Mutations in a minibinder against the YonK domain-containing protein

The target was the YonK domain-containing protein of Bacillus phage SPbeta.

Target sequence: MIKITKTKEKLTPAKQNIQLDGIYVKDLKFVDETGDITQQVIEALPEGTEQVGFKITVELPLDSEEE

Starting binder sequence: NNQLLAGYEPAARRVLRMLARIRRKYGRRASRMLLRKLIAGFREARRRAARSSARLIVVREIFVVNGTRFRLEITVYA

Folding the sequences together gives this model.
């Protein structure tokens, strides 16, 4: 069956993507308002973890309600 | 400035720059919550690693700060 889809004008939320891949745990550094908290953060990881990756997607709602 | 090393960017600066960008664009509360959720995701990965022989663990966290939605995906290579 051939389906013809109409094109609609759409509103797309603004996005920002930040991706860090292949970060060795020995190279991690975390700093907050209290100072260097790197040890606190890496102590939460599974034992023997060698690398981590992060992907952060920030989605700004068009109406602040949609999220 | 030490331009002899200008072509190198340590992984540590990438993470710090990420957090600084979130703080600058979305405020101190957002960067603080992101860090809290990052730690919580590491702990969740630790719990999963204790119950599984998986070598790749992906934890997803979603949170909202000041009406802005953040989706955090953490990959742990155990």
């Amino acid at each position: 069956m051939i389906k013809i889809t109409k094109t609609k004008e759409k509103l797309t939320p603004a996005k920002q993507n930040i991706q860090l891949d292949g970060i060795y745990v020995k190279d991690l550094k975390f700093v907050d308002e209290t100072g260097d908290i790197t040890q606190q953060v890496i102590e939460a990881l599974p034992e023997g973890t060698e690398q981590v990756g992060f992907k952060i997607t920030v989605e700004l709602p068009l109406d602040s309600e949609e999220e | 400035n030490n331009q002899l090393l200008a072509g190198y960017e340590p992984a540590a600066r990438r993470v710090l720059r990420m957090l600084a960008r979130i703080r600058r664009k979305y405020g101190r509360r957002a960067s603080r919550m992101l860090l809290r959720k990052l730690i919580a995701g590491f702990r969740e990965a630790r719990r999963r690693a204790a119950r599984s022989s998986a070598r790749l663990i992906v934890v997803r966290e979603i949170f909202v700060v000041n009406g802005t939605r953040f989706r955090l995906e953490i990959t742990v290579y155990a």

Every structure and binding outcome described here was computed rather than measured.

The first design carried Phe42→Tyr + Glu73→Tyr. Phe42, in the binder's second helix, had rested against target Val41, Ala44, Leu45, Val52 and Phe54, while Glu73, in its second strand, paired backbones with target Lys55. The result was a large predicted loss, and the starting binder remained the parent, the design on which further mutations were built. No reliable bound arrangement emerged. Burying a hydroxyl among nonpolar side chains may have been costly, but the two mutations were not separated.

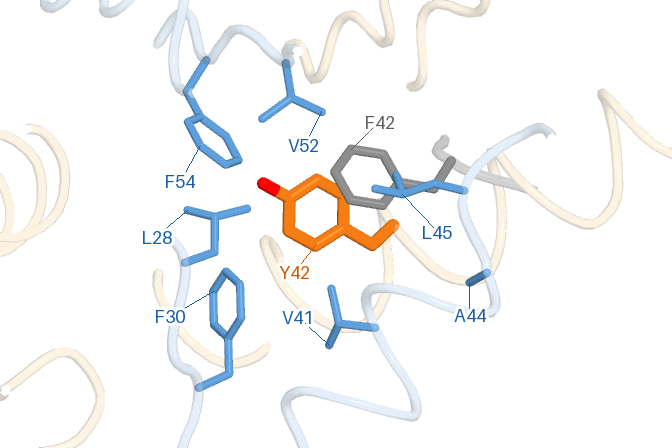
Phe42→Tyr, with the old side chain in gray, the new one in orange and target residues including Val41, Leu45 and Phe54 in blue. Throughout, dashed lines are the polar contacts of just the one model drawn; the text goes by what most predictions agree on, which may be fewer bonds.

Next came Tyr26→Ile + Ile39→Leu. Tyr26, in the binder's first helix, had hydrogen-bonded to target Gln16 and touched Val58 and Leu60, while Ile39, in the second, met target Val41. The modelled interaction became much weaker, and the binder could not be placed with confidence. Isoleucine lacks tyrosine's reach and hydroxyl, a plausible cause, although the leucine may have contributed.

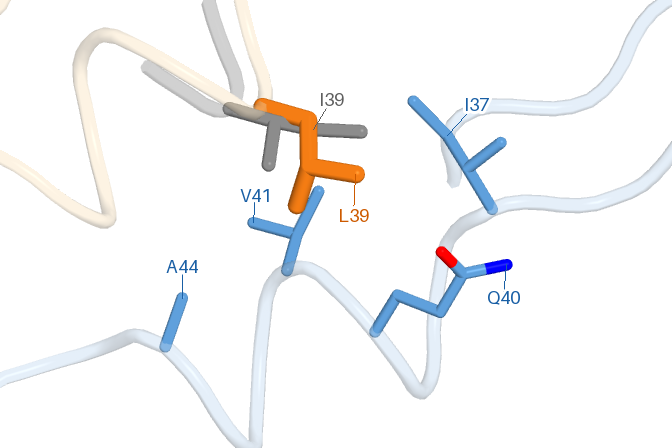
Ile39→Leu beside target Ile37, Gln40, Val41 and Ala44.

Arg71→Thr changed a strand residue that had paired backbones with target Thr57 and formed a salt bridge with target Glu59. The mutation was predicted to be helpful, and this design became the parent. Thr71 kept the pairing but lost the salt bridge, so the contacts did not explain the gain. Threonine branches close to the backbone and favors strands, which may have steadied the paired segment.

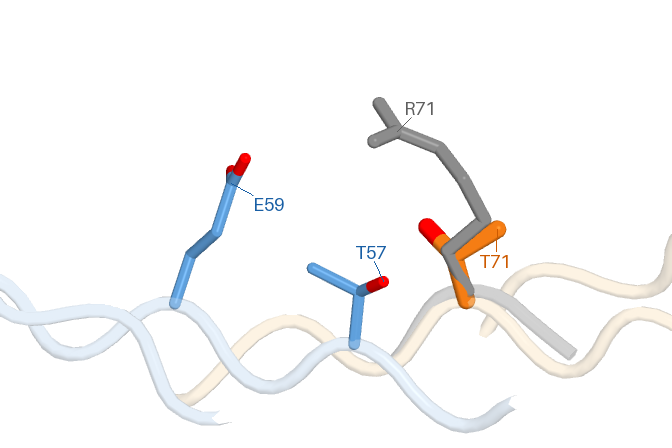
Arg71→Thr opposite target Thr57 and Glu59.

Met18→Leu + Phe42→Met altered both helices. Met18 had touched target Leu20 and Ile56, and Phe42 had lain among target Phe30, Val41, Ala44, Leu45 and Phe54. The pair was predicted to be harmful. Leu18 added target Ile18, but binder Ile22 lost its contact with that residue, and Met42 no longer reached target Phe30. Either replacement could have disturbed the fit despite remaining hydrophobic.

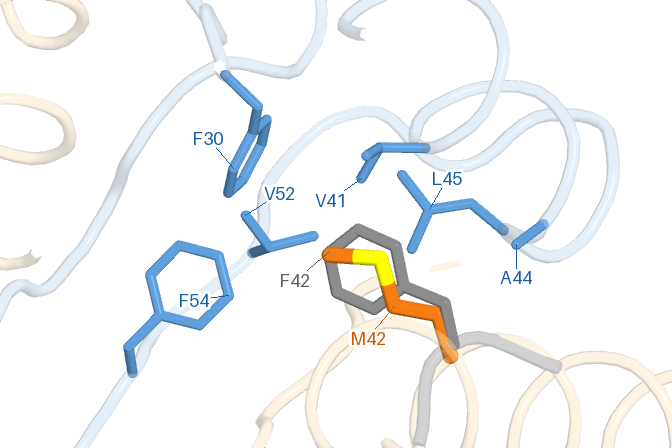
Phe42→Met among target Phe30, Val41, Leu45 and Phe54.

Phe42→Ser + Tyr77→Ser removed two rings, one from that same hydrophobic patch and one that had lain against target Gln51 and Val52. The combination was predicted to be harmless but was not kept. Ser42 touched only target Ala44 and Leu45. Ser77 preserved backbone pairing with target Glu50 and Gln51 and added a hydrogen bond to the latter's backbone. Either the ring at 42 was dispensable, or other changes, including a new salt bridge from binder Arg23 to target Glu33, compensated.

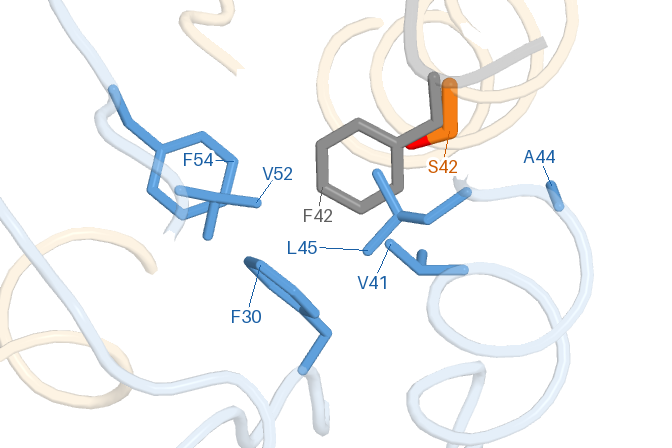
Phe42→Ser facing target Val41, Ala44, Leu45 and Phe54.

Met18→Leu + Phe42→Ala revisited the methionine beside target Leu20 and Ile56 and the ring beside target Val41 and Phe54. The modelled interaction weakened. Leu18 again added target Ile18, while Ala42 reached only target Ala44 and Leu45. Since the similarly small serine had been tolerated, suspicion fell on Leu18, though the differing partner mutations left this uncertain.

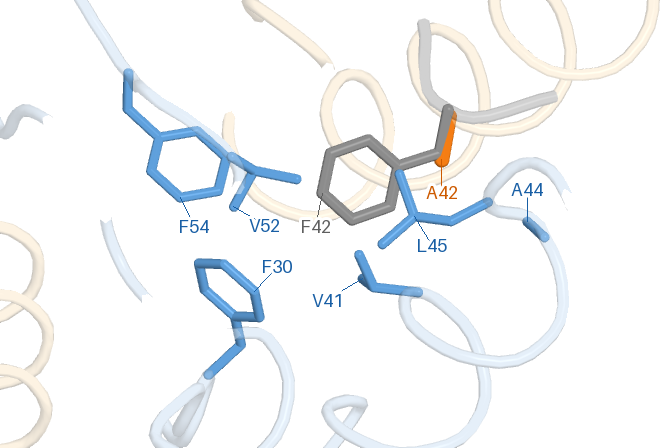
Phe42→Ala with target Phe30, Ala44, Leu45 and Phe54.

Tyr26→Asn replaced only the ring that had touched target Val58 and Leu60 and bonded to Gln16. This brought a predicted loss. Asn26 merely grazed Val58, and neighboring binder Lys25 also lost its hydrogen bond to target Gln16. Asparagine can form hydrogen bonds, but it was probably too short to stand in for tyrosine here.

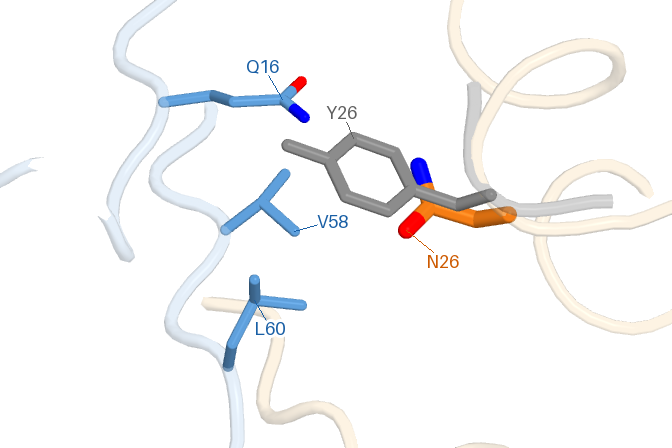
Tyr26→Asn near target Gln16, Val58 and Leu60.

Met18→Leu + Tyr26→Phe made conservative changes to the residues facing target Leu20 and Ile56 and target Gln16, Val58 and Leu60, respectively. The design was predicted to bind more weakly. Phe26 kept only Val58, and binder Lys25 again let go of Gln16. Leu18 gained target Ile18 as binder Ile22 lost it. The missing hydroxyl, the branched leucine or both could have been responsible.

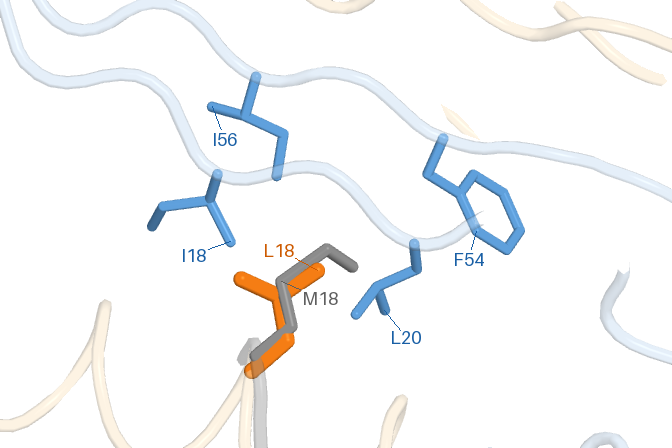
Met18→Leu among target Ile18, Leu20, Phe54 and Ile56.

In Leu38→Met + Phe70→His, the helical leucine had contacted target Phe30 and Phe54, and the strand phenylalanine target Val58. The modelled interaction was essentially unchanged, and the parent stayed. Met38 retained Phe54 alone, while His70 still leaned on Val58, suggesting that a more polar ring could serve there.

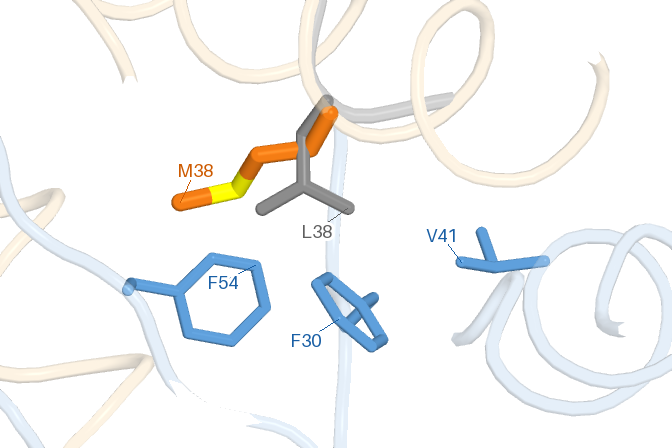
Leu38→Met beside target Phe30, Val41 and Phe54.

Leu34→Asp changed a second-helix residue that had sat against target Ile56. It was predicted to be very harmful, and no dependable complex was obtained. The likely reason was that aspartate removed hydrophobic packing and set a charge against a nonpolar surface, where little could repay the cost of shedding its water.

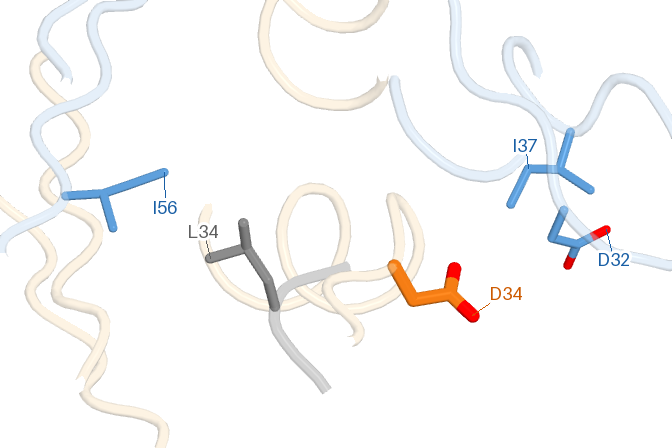
Leu34→Asp, laid onto the earlier design's pose, near target Asp32, Ile37 and Ile56.

Ile22→Trp + Tyr26→Met altered adjacent turns of the first helix, where Ile22 had touched target Ile18 and Tyr26 had engaged target Gln16, Val58 and Leu60. A large predicted loss followed. Trp22 spread over target Ile18, Ile56 and Val58, but Met26 found no lasting partner, and binder Ala11, Val15 and Leu16 lost contacts with target Asp27, Phe30 and Lys29, respectively. The bulky tryptophan may have shifted the helix, compounding the removal of tyrosine.

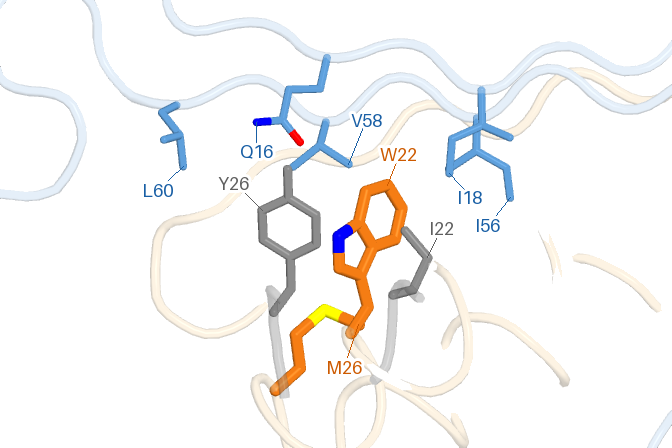
Ile22→Trp + Tyr26→Met with target Gln16, Ile18, Ile56 and Val58.

Leu19→Gln + Tyr77→Gln involved a first-helix leucine with no consistent target contact and the strand tyrosine lying on target Gln51 and Val52. The modelled interaction grew stronger, and both mutations joined Thr71 in the parent. Gln19 touched target Phe30 and hydrogen-bonded to the backbone of target Val31, while Gln77 kept the strand pairing. Binder Met18 also reached target Phe54. Glutamine's amide plausibly satisfied an available backbone group in the target loop, although neither mutation was tested alone.

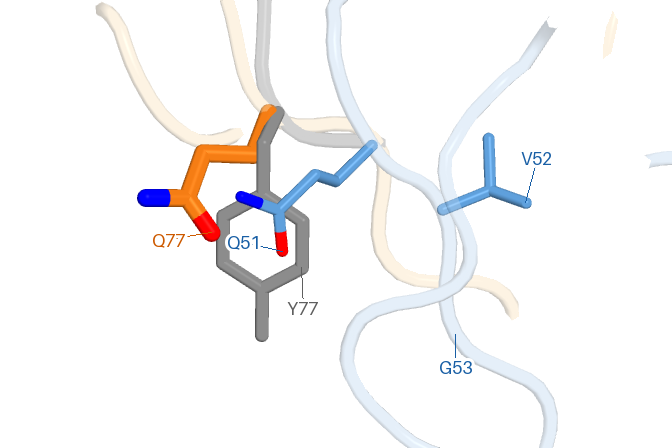
Tyr77→Gln alongside target Gln51, Val52 and Gly53.

Ala78→Gln lengthened the binder's last residue, which had only brushed target Gly48, Thr49 and Glu50. It was predicted to be harmless and was not adopted. Gln78 brushed target Glu47 as well, but probably sat too far out to form a firm contact.

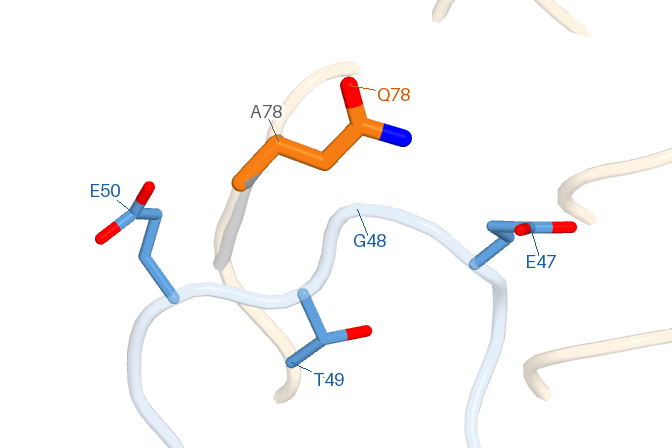
Ala78→Gln near target Glu47, Gly48, Thr49 and Glu50.

Thr68→Ile changed a strand residue resting on target Leu60. Predicted binding held level, leaving the parent in place. Ile68 touched the same leucine and nothing new, so extra hydrophobicity apparently offered little here.

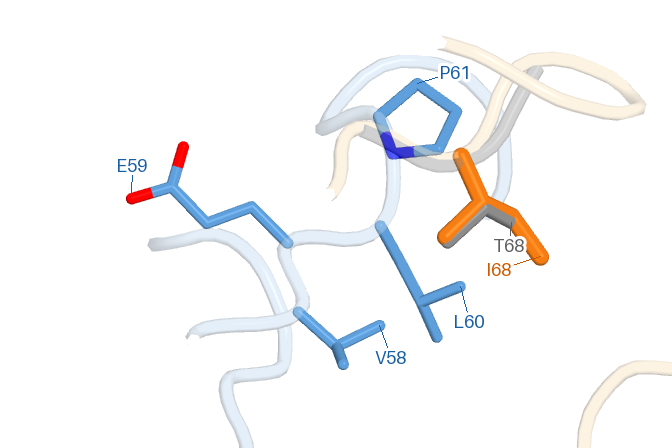
Thr68→Ile beside target Val58, Glu59, Leu60 and Pro61.

Thr68→Ile + Ala78→Gln combined those mutations, at the positions next to target Leu60 and the turn around target Gly48. There was neither a predicted gain nor a loss, and the pair was set aside. Each residue made the contacts it had made alone, with no sign of cooperation.

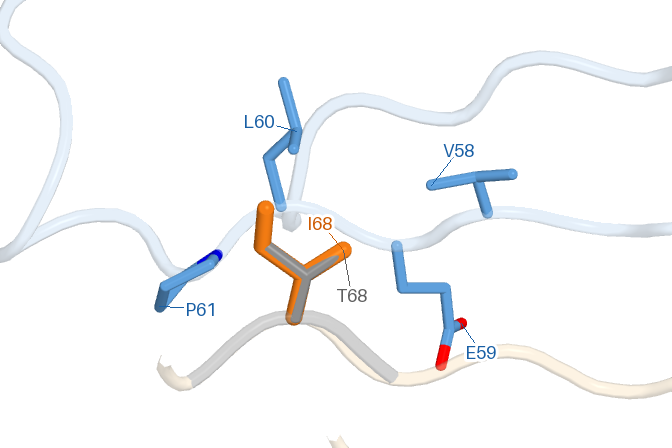
Thr68→Ile in the double mutant, with target Val58 through Pro61.

Thr68→Trp + Glu73→Trp placed large rings where the binder had touched target Leu60 and paired backbones with target Lys55. The modelled interaction stayed about the same, and the parent was retained. Trp68 added target Lys15, Val58 and Glu59, and Trp73 lay against Lys55. Lost contacts from binder Tyr8, Val15 and Arg21 may have offset these additions. Tolerance of a ring at 73 also hinted that Tyr42 had been the greater problem in the first design.

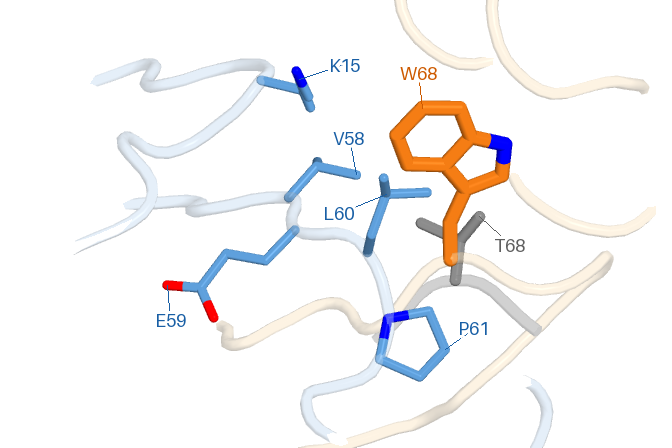
Thr68→Trp with target Lys15, Val58, Glu59 and Leu60.

In Arg32→Tyr + Gln77→His, the second-helix arginine had formed a salt bridge with target Glu33, and the glutamine had paired backbones with target Glu50 and Gln51. The mutations were predicted to be harmful together. Tyr32 made no stable target contact, whereas His77 kept the pairing and leaned on Gln51. Because position 77 had accepted other side chains, the lost charge pair seemed the likelier cause.

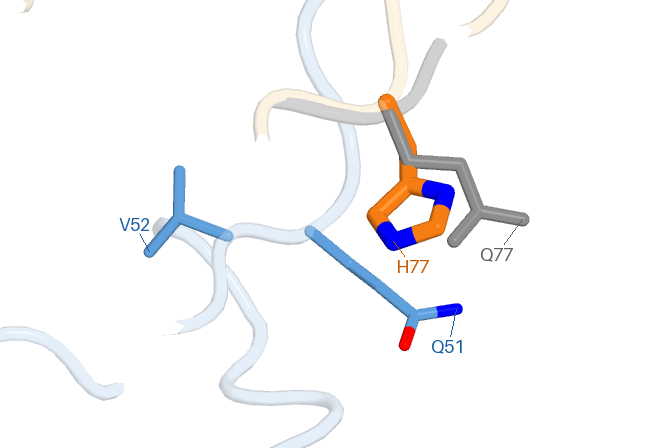
Gln77→His next to target Gln51 and Val52.

Glu9→Ser + Leu38→Ile changed a loop residue without a regular target partner and the leucine against target Phe30 and Phe54. This gave a predicted gain and became the parent. Ser9 hydrogen-bonded to target Asp27, Ile38 kept both aromatic neighbors, and binder Gln19 added a bond to the backbone of target Lys29. Exchanging a negative charge for a hydrogen-bond donor near an aspartate may have helped, but isoleucine's share could not be separated.

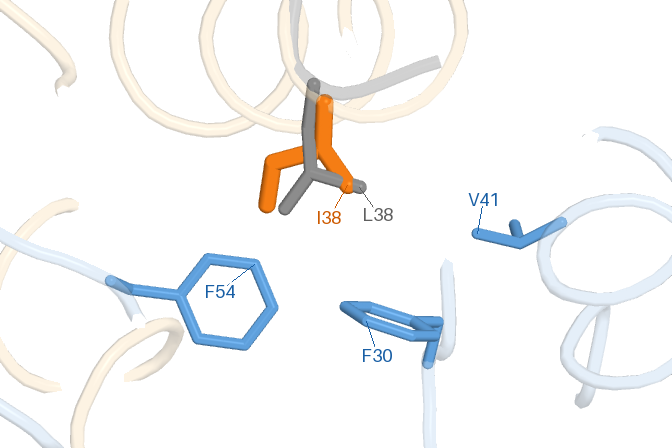
Leu38→Ile among target Phe30, Val41 and Phe54.

Arg46→Asn shortened a second-helix residue that had bonded to the backbone of target Glu43 and Leu45 and lain against Leu45 and Pro46. It was predicted to be harmless but was not carried forward. Asn46 kept the packing and bonded to the backbone of target Ala44 instead, apparently an even exchange.

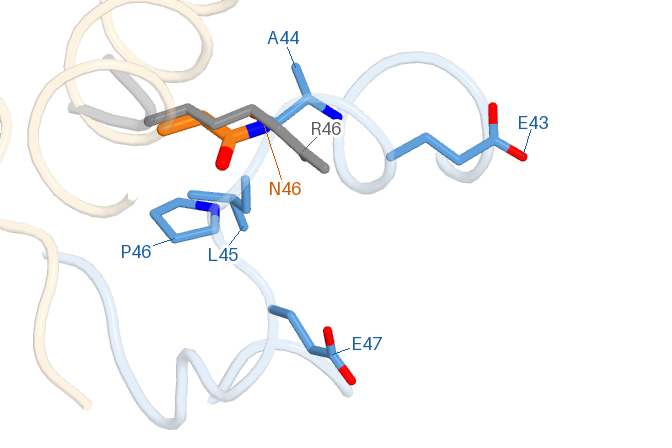
Arg46→Asn beside target Glu43, Ala44, Leu45 and Pro46.

The best design overall carried Glu9→Ser + Leu19→Gln + Leu38→Ile + Arg71→Thr + Tyr77→Gln. It showed a large predicted gain over the start, with a confidently modelled interface.

Final binder sequence: NNQLLAGYSPAARRVLRMQARIRRKYGRRASRMLLRKIIAGFREARRRAARSSARLIVVREIFVVNGTRFTLEITVQA

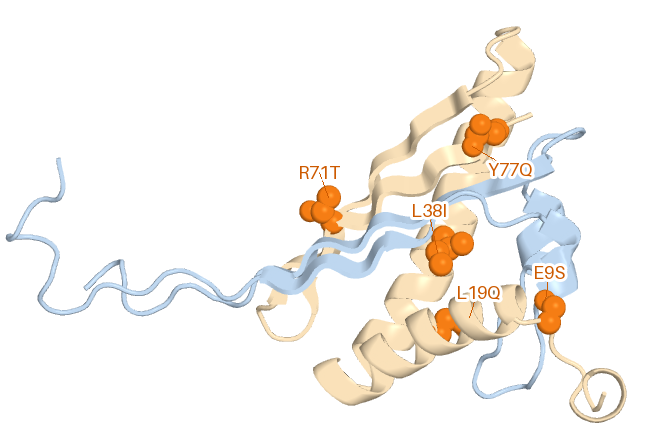
The whole final complex, with the target in pale blue, the binder in pale orange and side chains that differ from the start as orange spheres.

The predictions favored a binder that paired a strand with the target and covered the adjoining hydrophobic face with two helices. Binder positions 69, 71, 73, 75 and 77 made backbone bonds along target Glu50 to Glu59. Threonine served better than arginine at 71, while extra bulk at 68, 73 or 78 brought no predicted benefit. In the helices, nonpolar Val15, Met18, Ile22, Leu34, Ile38 and Phe42 covered a target surface that included Ile18, Leu20, Phe30, Val41, Phe54 and Ile56, although serine at 42 was tolerated in one combination.

Around that core, the favored designs supplied polar partners: binder Ser9 for target Asp27, Gln19 for the backbone of target Lys29 and Val31, Lys25 for target Gln16, and a hydrogen-bond donor at 46 for the target backbone near Ala44. They also kept tyrosine at 26, against target Val58, and every design that replaced it showed a predicted loss. The clearest things to avoid were aspartate at 34 and a short polar side chain at 26. On the less certain evidence of paired mutations, the predictions also disfavored leucine at 18, tryptophan at 22, tyrosine at 42 and giving up arginine at 32.